# Reading a nanobody interface on a bacterial DUF433 protein

A tyrosine stands on a helix of the target, a bacterial DUF433 domain-containing protein, with a phenylalanine, a methionine and several acidic side chains around it. This mix of greasy and charged surface was the site for a designed nanobody. Every structure and binding outcome here was computed, and none was measured.

Target sequence: MTAYSNIIKINPNKRFGKPCIRETRITVYDVLKYLASGMQIEQIIDDFPELTKEDISACLAFAADREHKLQYA

Starting nanobody: QVQLQESGGGLVQAGGSLRLSCAASGQLFNVLSMGWFRQAPGKEREFVALIELIMDRTYYADSVQGRFTISRDNAETTVYLQMNSLKPEDTAVYYCAASKRARRRSESAYPYWGQGTQVTVSS

Here is the predicted structure of the unmutated complex.
């Protein structure tokens, strides 16, 4: 298991089963979109104080793992 | 560059309703939230409502919670403020604003502003 498995949760009854951070309704996709739009990690945490730097790193690790698995599909 | 154009302001009796519109144009790819602020005569501009555009979440000032609803169209170029149960205290110039931040209530976080639209609520 990767370091993100305790942080990124999939619940079919939440956000249509999209990967969410812990018990929040914030998805990995949401975080990736904020980063891609140019927000700094500190700005994301200021805007979403329920998140930590560890949570942001977990989103990136999840995305990296998914990209790696797609290369072997 | 982002241009914002408000419409829908006017005169209404207390208890009445108005719907404000804000049309956004220009380079919108970095806009992560849009909101409404208002300024009554002799007062500082205050936050009214915002909608966060990635998660579609809405946030309201306590003074308007339950009476005002912020929303947007599916084309993401127009934001609305439905104002119900209006009170004379709601009289102000209402400004549409846009931000590169997702969830900020401070006007300093909004680099883009419309010209404002007057809302007057009579007794």

Residues are numbered sequentially along each chain, not by an antibody scheme. All edits were made in the nanobody, and each design was compared with its parent, the best design up to that point.

## 1. Glu52→Gly

Glu52, in CDR2, lay against the target's Tyr34 and hydrogen-bonded to it. Removing its side chain left predicted binding about the same, and the starting design remained the parent.

Gly52 made no lasting contact. The nanobody's Leu32 also lost touch with Tyr34, and its Met55 with the target's Ile26. The glutamate apparently contributed little overall, perhaps because holding a flexible, charged side chain in place cost about as much as its hydrogen bond returned.

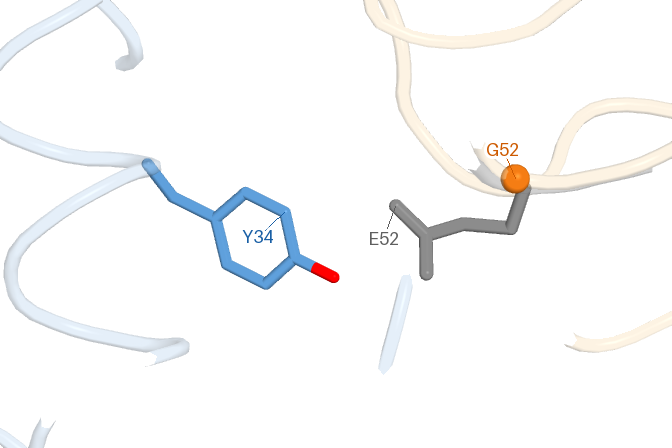
Glu52→Gly near Tyr34, with the old side chain in gray, the new residue in orange and the target's residues in blue. These views use one predicted model apiece and draw its polar contacts as dashes; the discussion ignores those that don't recur across predictions.

## 2. Arg101→Thr

Arg101, in CDR3, rested on the target's Gln43 and Asp47 and formed a salt bridge with the latter. The threonine design was a poorer predicted binder and was set aside.

It could not be placed confidently on the target. Threonine is short and neutral, so the lost reach and charge were plausible causes.

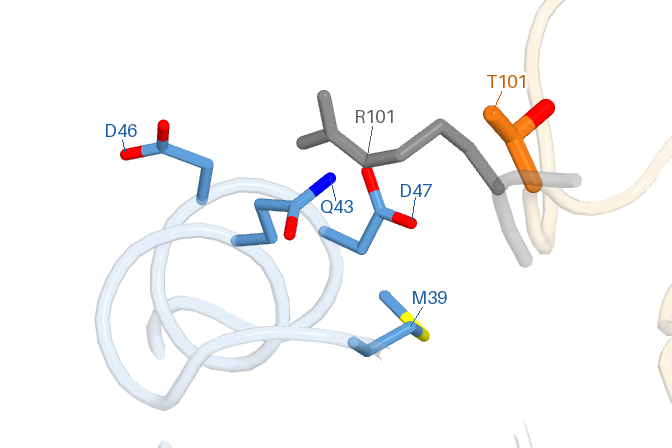
Arg101→Thr beside the target's Met39, Gln43, Asp46 and Asp47.

## 3. Ala102→Tyr

Ala102, in CDR3, nestled against the target's Tyr34 and Phe48 while its backbone hydrogen-bonded to Asp47. Tyrosine here was predicted to destabilize the complex, so the parent stood.

No reliable binding arrangement emerged. A space that suited a methyl group probably could not take a ring without displacing the backbone and its hydrogen bond.

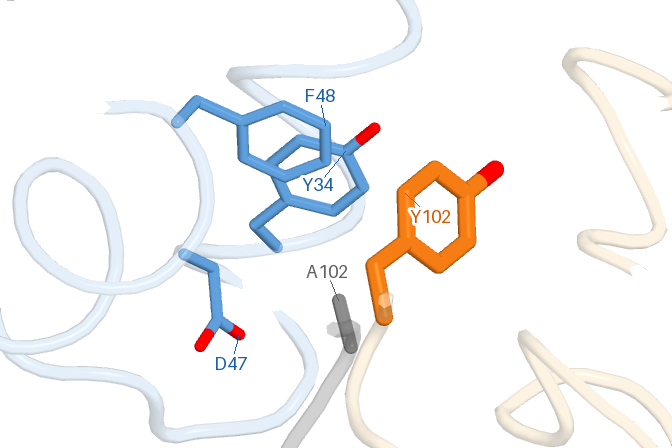
Ala102→Tyr with the target's Tyr34, Asp47 and Phe48.

## 4. Arg57→Ser

Arg57, in CDR2, had no persistent contact with the target. With serine in its place, the nanobody was expected to be a stronger binder, and it became the parent.

Ser57 made no steady contact either. The nanobody's Glu52 shifted its packing from the target's Tyr34 to Phe48, and its Arg103 lost a hydrogen bond to the backbone of Asp47. These small rearrangements did not explain the gain.

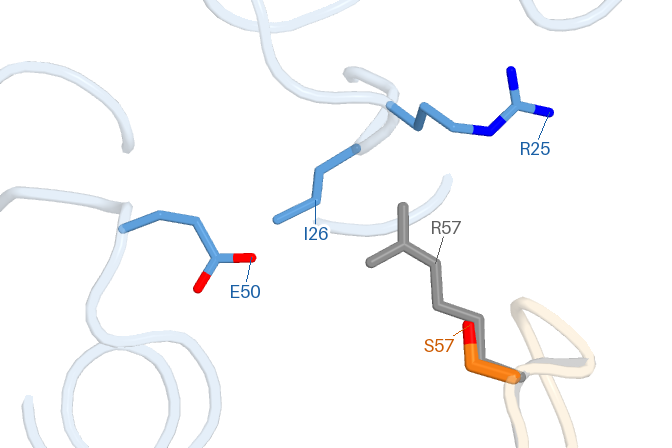
Arg57→Ser with the target's Arg25, Ile26 and Glu50.

## 5. Asn30→Ser + Arg104→Tyr

Asn30, in CDR1, only grazed the target's Ser37, whereas Arg104, in CDR3, leaned on Asp47 and paired with its charge. The result was a poorer predicted binder, and neither edit was kept.

Its position on the target was uncertain. Tyrosine cannot form a salt bridge, which made position 104 the likelier cause, although the edits were not tested separately.

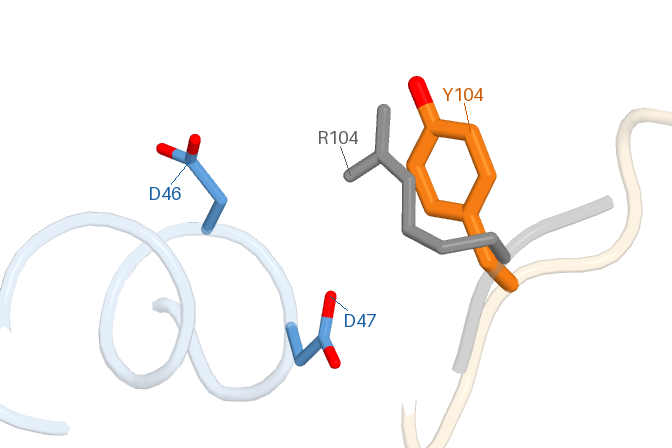
Arg104→Tyr near the target's Asp46 and Asp47.

## 6. Met55→Gln

Met55, in CDR2, lay across the target's Ile26, Asp30 and Phe48. Glutamine, similar in length but polar, was expected to give a weaker binder and was not adopted.

Gln55 still touched Asp30 and gained a hydrogen bond to Tyr34, but it left Ile26 and Phe48. The nanobody's Ala102 also came away from Tyr34. The new hydrogen bond seemingly could not repay the lost hydrophobic packing.

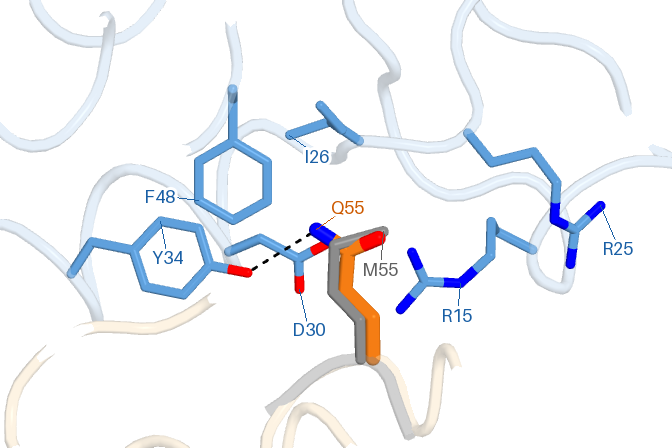
Met55→Gln among target residues including Ile26, Asp30, Tyr34 and Phe48.

## 7. Met55→Glu + Arg104→Ser

These edits replaced the methionine covering the target's Ile26, Asp30 and Phe48, and an arginine paired with its Asp47. Together they were predicted to destabilize the complex severely, and both were discarded.

The model found no convincing placement. Glutamate would have brought negative charge to a greasy patch beside Asp30, while serine could not keep the salt bridge. Either or both may have been responsible.

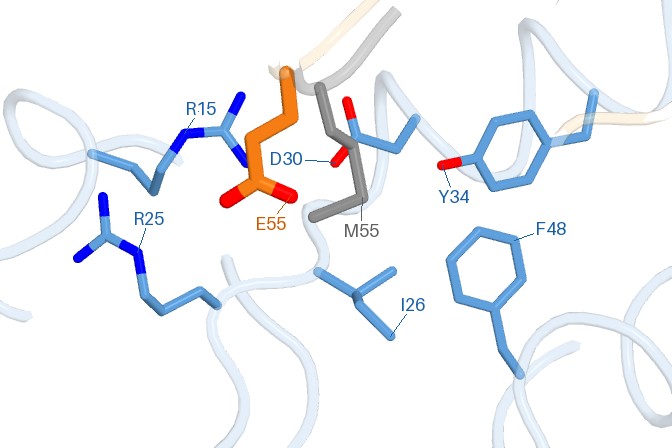
Met55→Glu with nearby target residues, including Ile26, Asp30 and Phe48.

## 8. Leu32→Tyr + Arg101→Tyr

Leu32, in CDR1, touched the target's Ser37 and Met39, and Arg101 lay on Gln43 while bridging to Asp47. The double tyrosine design was expected to be a weaker binder, leaving the parent unchanged.

It had no well-defined position on the target. The missing charge at 101 echoed design 2, though a bulky ring at 32 might also have crowded the interface.

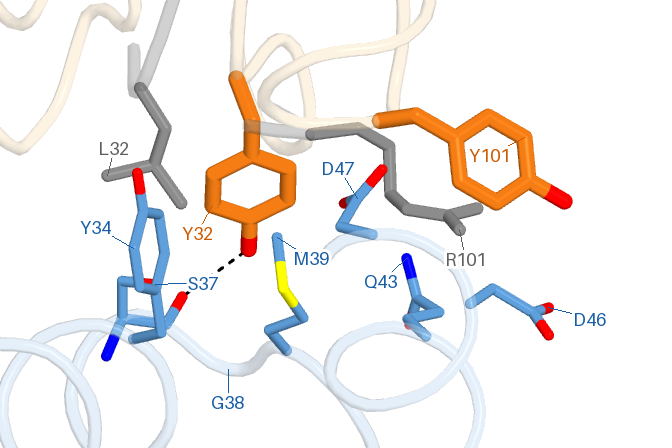
Leu32→Tyr + Arg101→Tyr with target residues including Ser37, Met39, Gln43 and Asp47.

## 9. Arg101→Leu

Here the arginine that met the target's Gln43 and Asp47 was exchanged alone for a hydrophobic residue. This design was a much poorer predicted binder and went no further.

No trustworthy complex was obtained. Leucine could mimic part of arginine's hydrocarbon stem but not its charged tip. Taken with the threonine result, this suggested that the site needed a positive charge within reach of Asp47.

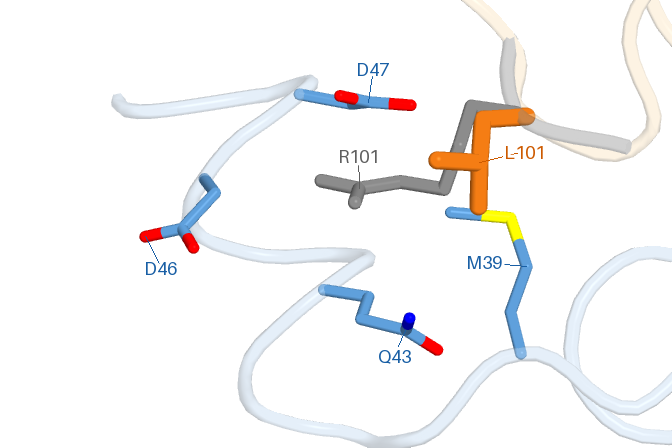
Arg101→Leu beside the target's Met39, Gln43, Asp46 and Asp47.

## 10. Leu32→Ala + Arg103→Ser

Leu32 sat against the target's Ser37 and Met39. Arg103, in CDR3, touched Asp47 and Phe48, made a backbone hydrogen bond to Asp47 and formed a salt bridge with Glu50. Shortening both was expected to give a far weaker binder, so the parent was retained.

The nanobody's placement became unreliable. The pair removed both packing surface and a charge partner for Glu50, and their effects could not be separated.

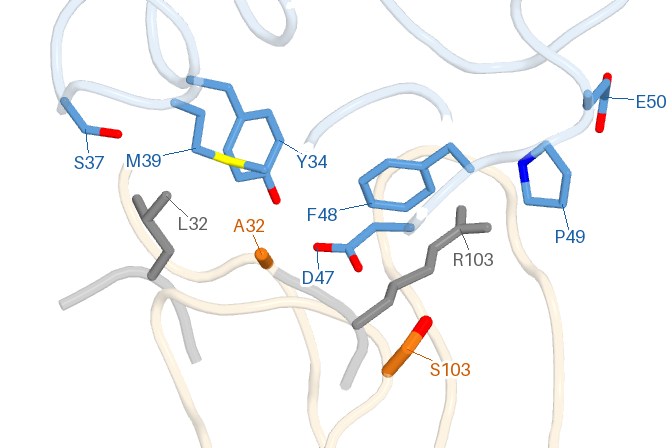
Leu32→Ala + Arg103→Ser with target residues including Ser37, Met39, Phe48 and Glu50.

## 11. Phe29→Ser + Glu52→Asp

Phe29, in CDR1, had no stable contact with the target, and Glu52 in this parent rested on the target's Phe48. The pair was predicted to stabilize the complex greatly, and this design became the parent.

Ser29 also stayed clear of the target, while Asp52 packed on Tyr34 and hydrogen-bonded to it. Being shorter and less flexible than glutamate, aspartate may have made that bond more cheaply. However, the starting glutamate had made the same contacts and proved dispensable, and Ser29 could have acted indirectly, so neither edit could claim the credit.

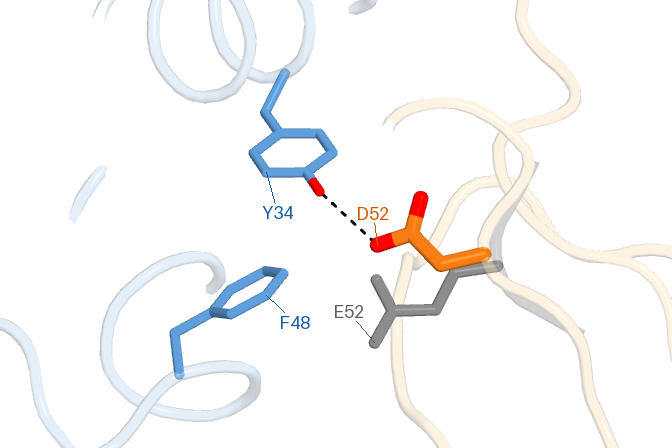
Glu52→Asp with the target's Tyr34 and Phe48.

## 12. Ala102→Glu + Arg103→Asn

Ala102 fitted against the target's Tyr34 and Phe48, Arg103 spanned Asp47, Phe48 and Glu50, and both made backbone hydrogen bonds to Asp47. Replacing them produced a far poorer predicted binder, which was dropped.

The complex could not be modelled with confidence. The edits added an acid and removed a base opposite an acidic surface, so repulsion was plausible, as was crowding at 102.

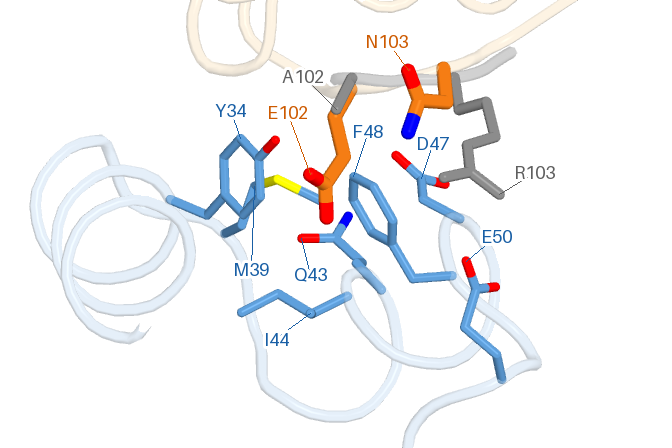
Ala102→Glu + Arg103→Asn laid onto the parent's pose, with target residues including Tyr34, Asp47, Phe48 and Glu50.

## 13. Asp52→Glu + Ile54→Lys

Asp52 packed on and hydrogen-bonded to the target's Tyr34, while Ile54, also in CDR2, covered the helix at Asp30, Lys33 and Tyr34. The edits were predicted to destabilize the complex markedly and were not carried forward.

No dependable pose was found. Lysine would have replaced a compact hydrophobic group with a positive charge near Lys33. Restoring glutamate may also have undone some of the gain in design 11.

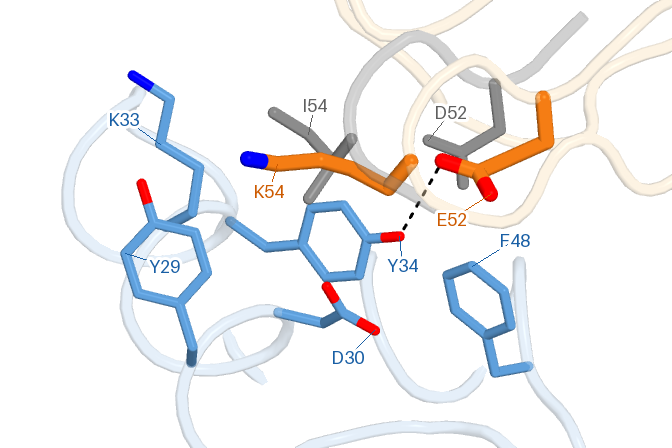
Asp52→Glu + Ile54→Lys with target residues including Asp30, Lys33, Tyr34 and Phe48.

## 14. Leu32→Val

Leu32 contacted the target's Ser37 and Met39. Valine, one carbon smaller, made a better predicted binder, which took over as the parent.

Val32 kept Met39 and traded Ser37 for Tyr34. Meanwhile the nanobody's Ala102 lost contact with Tyr34, and its Arg103 gave up both packing and a backbone hydrogen bond with Asp47. The compact side chain may have fitted the hydrophobic surface of Tyr34 and Met39 well enough to outweigh those losses.

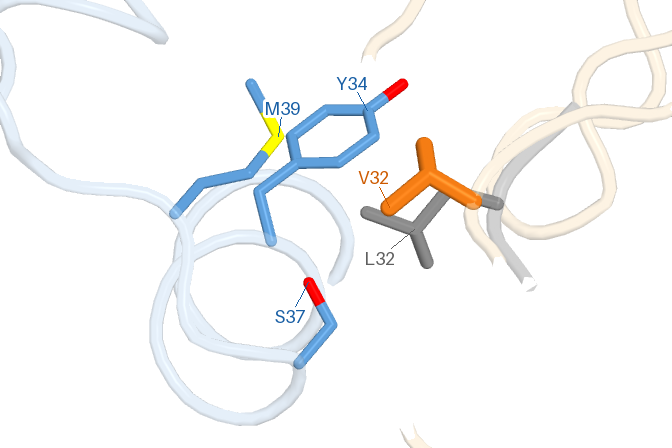
Leu32→Val with the target's Tyr34, Ser37 and Met39.

## 15. Met55→Arg

Met55 still packed against the target's Ile26, Asp30 and Phe48. The arginine design was expected to be a much weaker binder and did not replace the parent.

Arg55 touched Phe48, hydrogen-bonded to the backbone of Asp47 and formed a salt bridge with Glu50. These contacts resembled those Arg103 had made, suggesting a shifted binding mode. As with glutamine, new polar contacts apparently did not compensate for leaving Ile26.

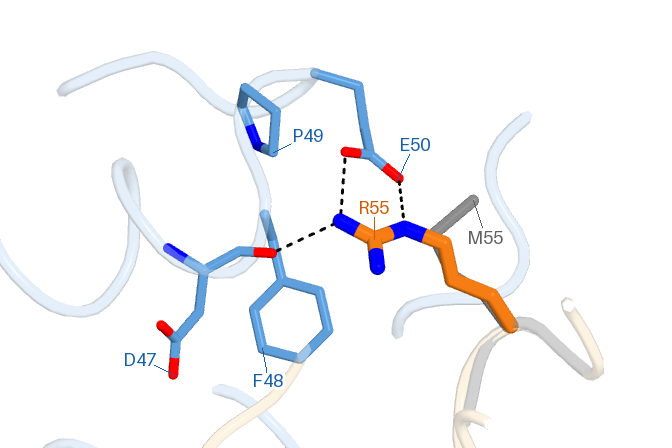
Met55→Arg, with the old binder laid onto the new pose near the target's Asp47, Phe48, Pro49 and Glu50.

## 16. Ile54→His + Arg101→Ser

Ile54 lay on the target's Asp30, Lys33 and Tyr34, and Arg101 touched Gln43 and formed its salt bridge with Asp47. This combination was a much poorer predicted binder, and the parent was kept.

Where it would sit remained unclear. Other replacements of Arg101 had been costly on their own, so the result said little about histidine at 54.

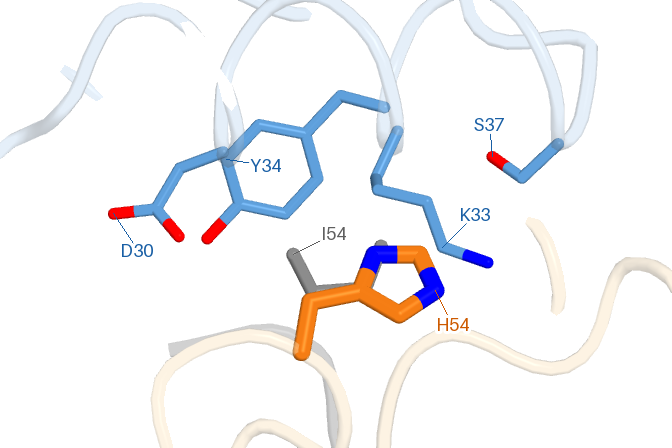
Ile54→His laid onto the parent's pose, with the target's Asp30, Lys33, Tyr34 and Ser37.

## The resulting nanobody and its site

The best overall was design 14, carrying Phe29→Ser + Leu32→Val + Glu52→Asp + Arg57→Ser. It was a far better predicted binder than the start, with a confidently modelled interface.

Final sequence: QVQLQESGGGLVQAGGSLRLSCAASGQLSNVVSMGWFRQAPGKEREFVALIDLIMDSTYYADSVQGRFTISRDNAETTVYLQMNSLKPEDTAVYYCAASKRARRRSESAYPYWGQGTQVTVSS

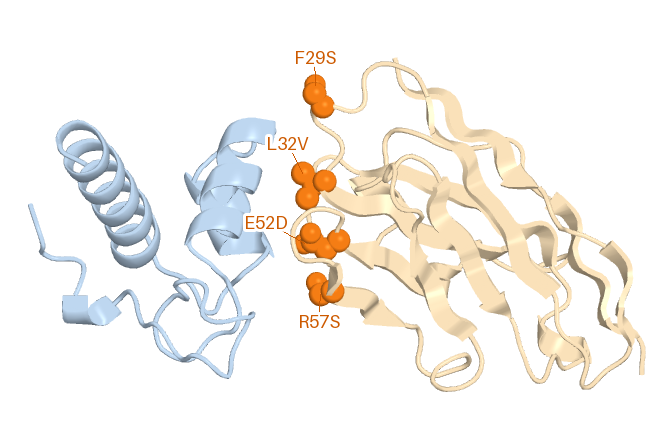
The whole final complex, with the target in pale blue, the nanobody in pale orange and side chains that differ from the start as orange spheres.

The predictions favored compact side chains around the target's Tyr34: valine at nanobody position 32, also touching Met39, and isoleucine at 54, although 54 was never edited alone. Aspartate at 52 supplied a hydrogen bond to Tyr34, but its benefit was seen only together with Ser29. Serine was preferred to arginine at 57, outside the steady contacts.

The target's Ile26 and Phe48 favored hydrophobic methionine at 55, while small alanine at 102 fitted against Phe48 with its backbone bonded to Asp47. The acidic edge favored arginines, with 101 and 104 facing Asp47 and 103 facing Glu50. The evidence was firmest for 101, the only one of these changed alone.

The predictions argued against removing those positive charges, adding bulk at 102, or placing a polar or charged side chain at 55, even one that made new hydrogen bonds or salt bridges.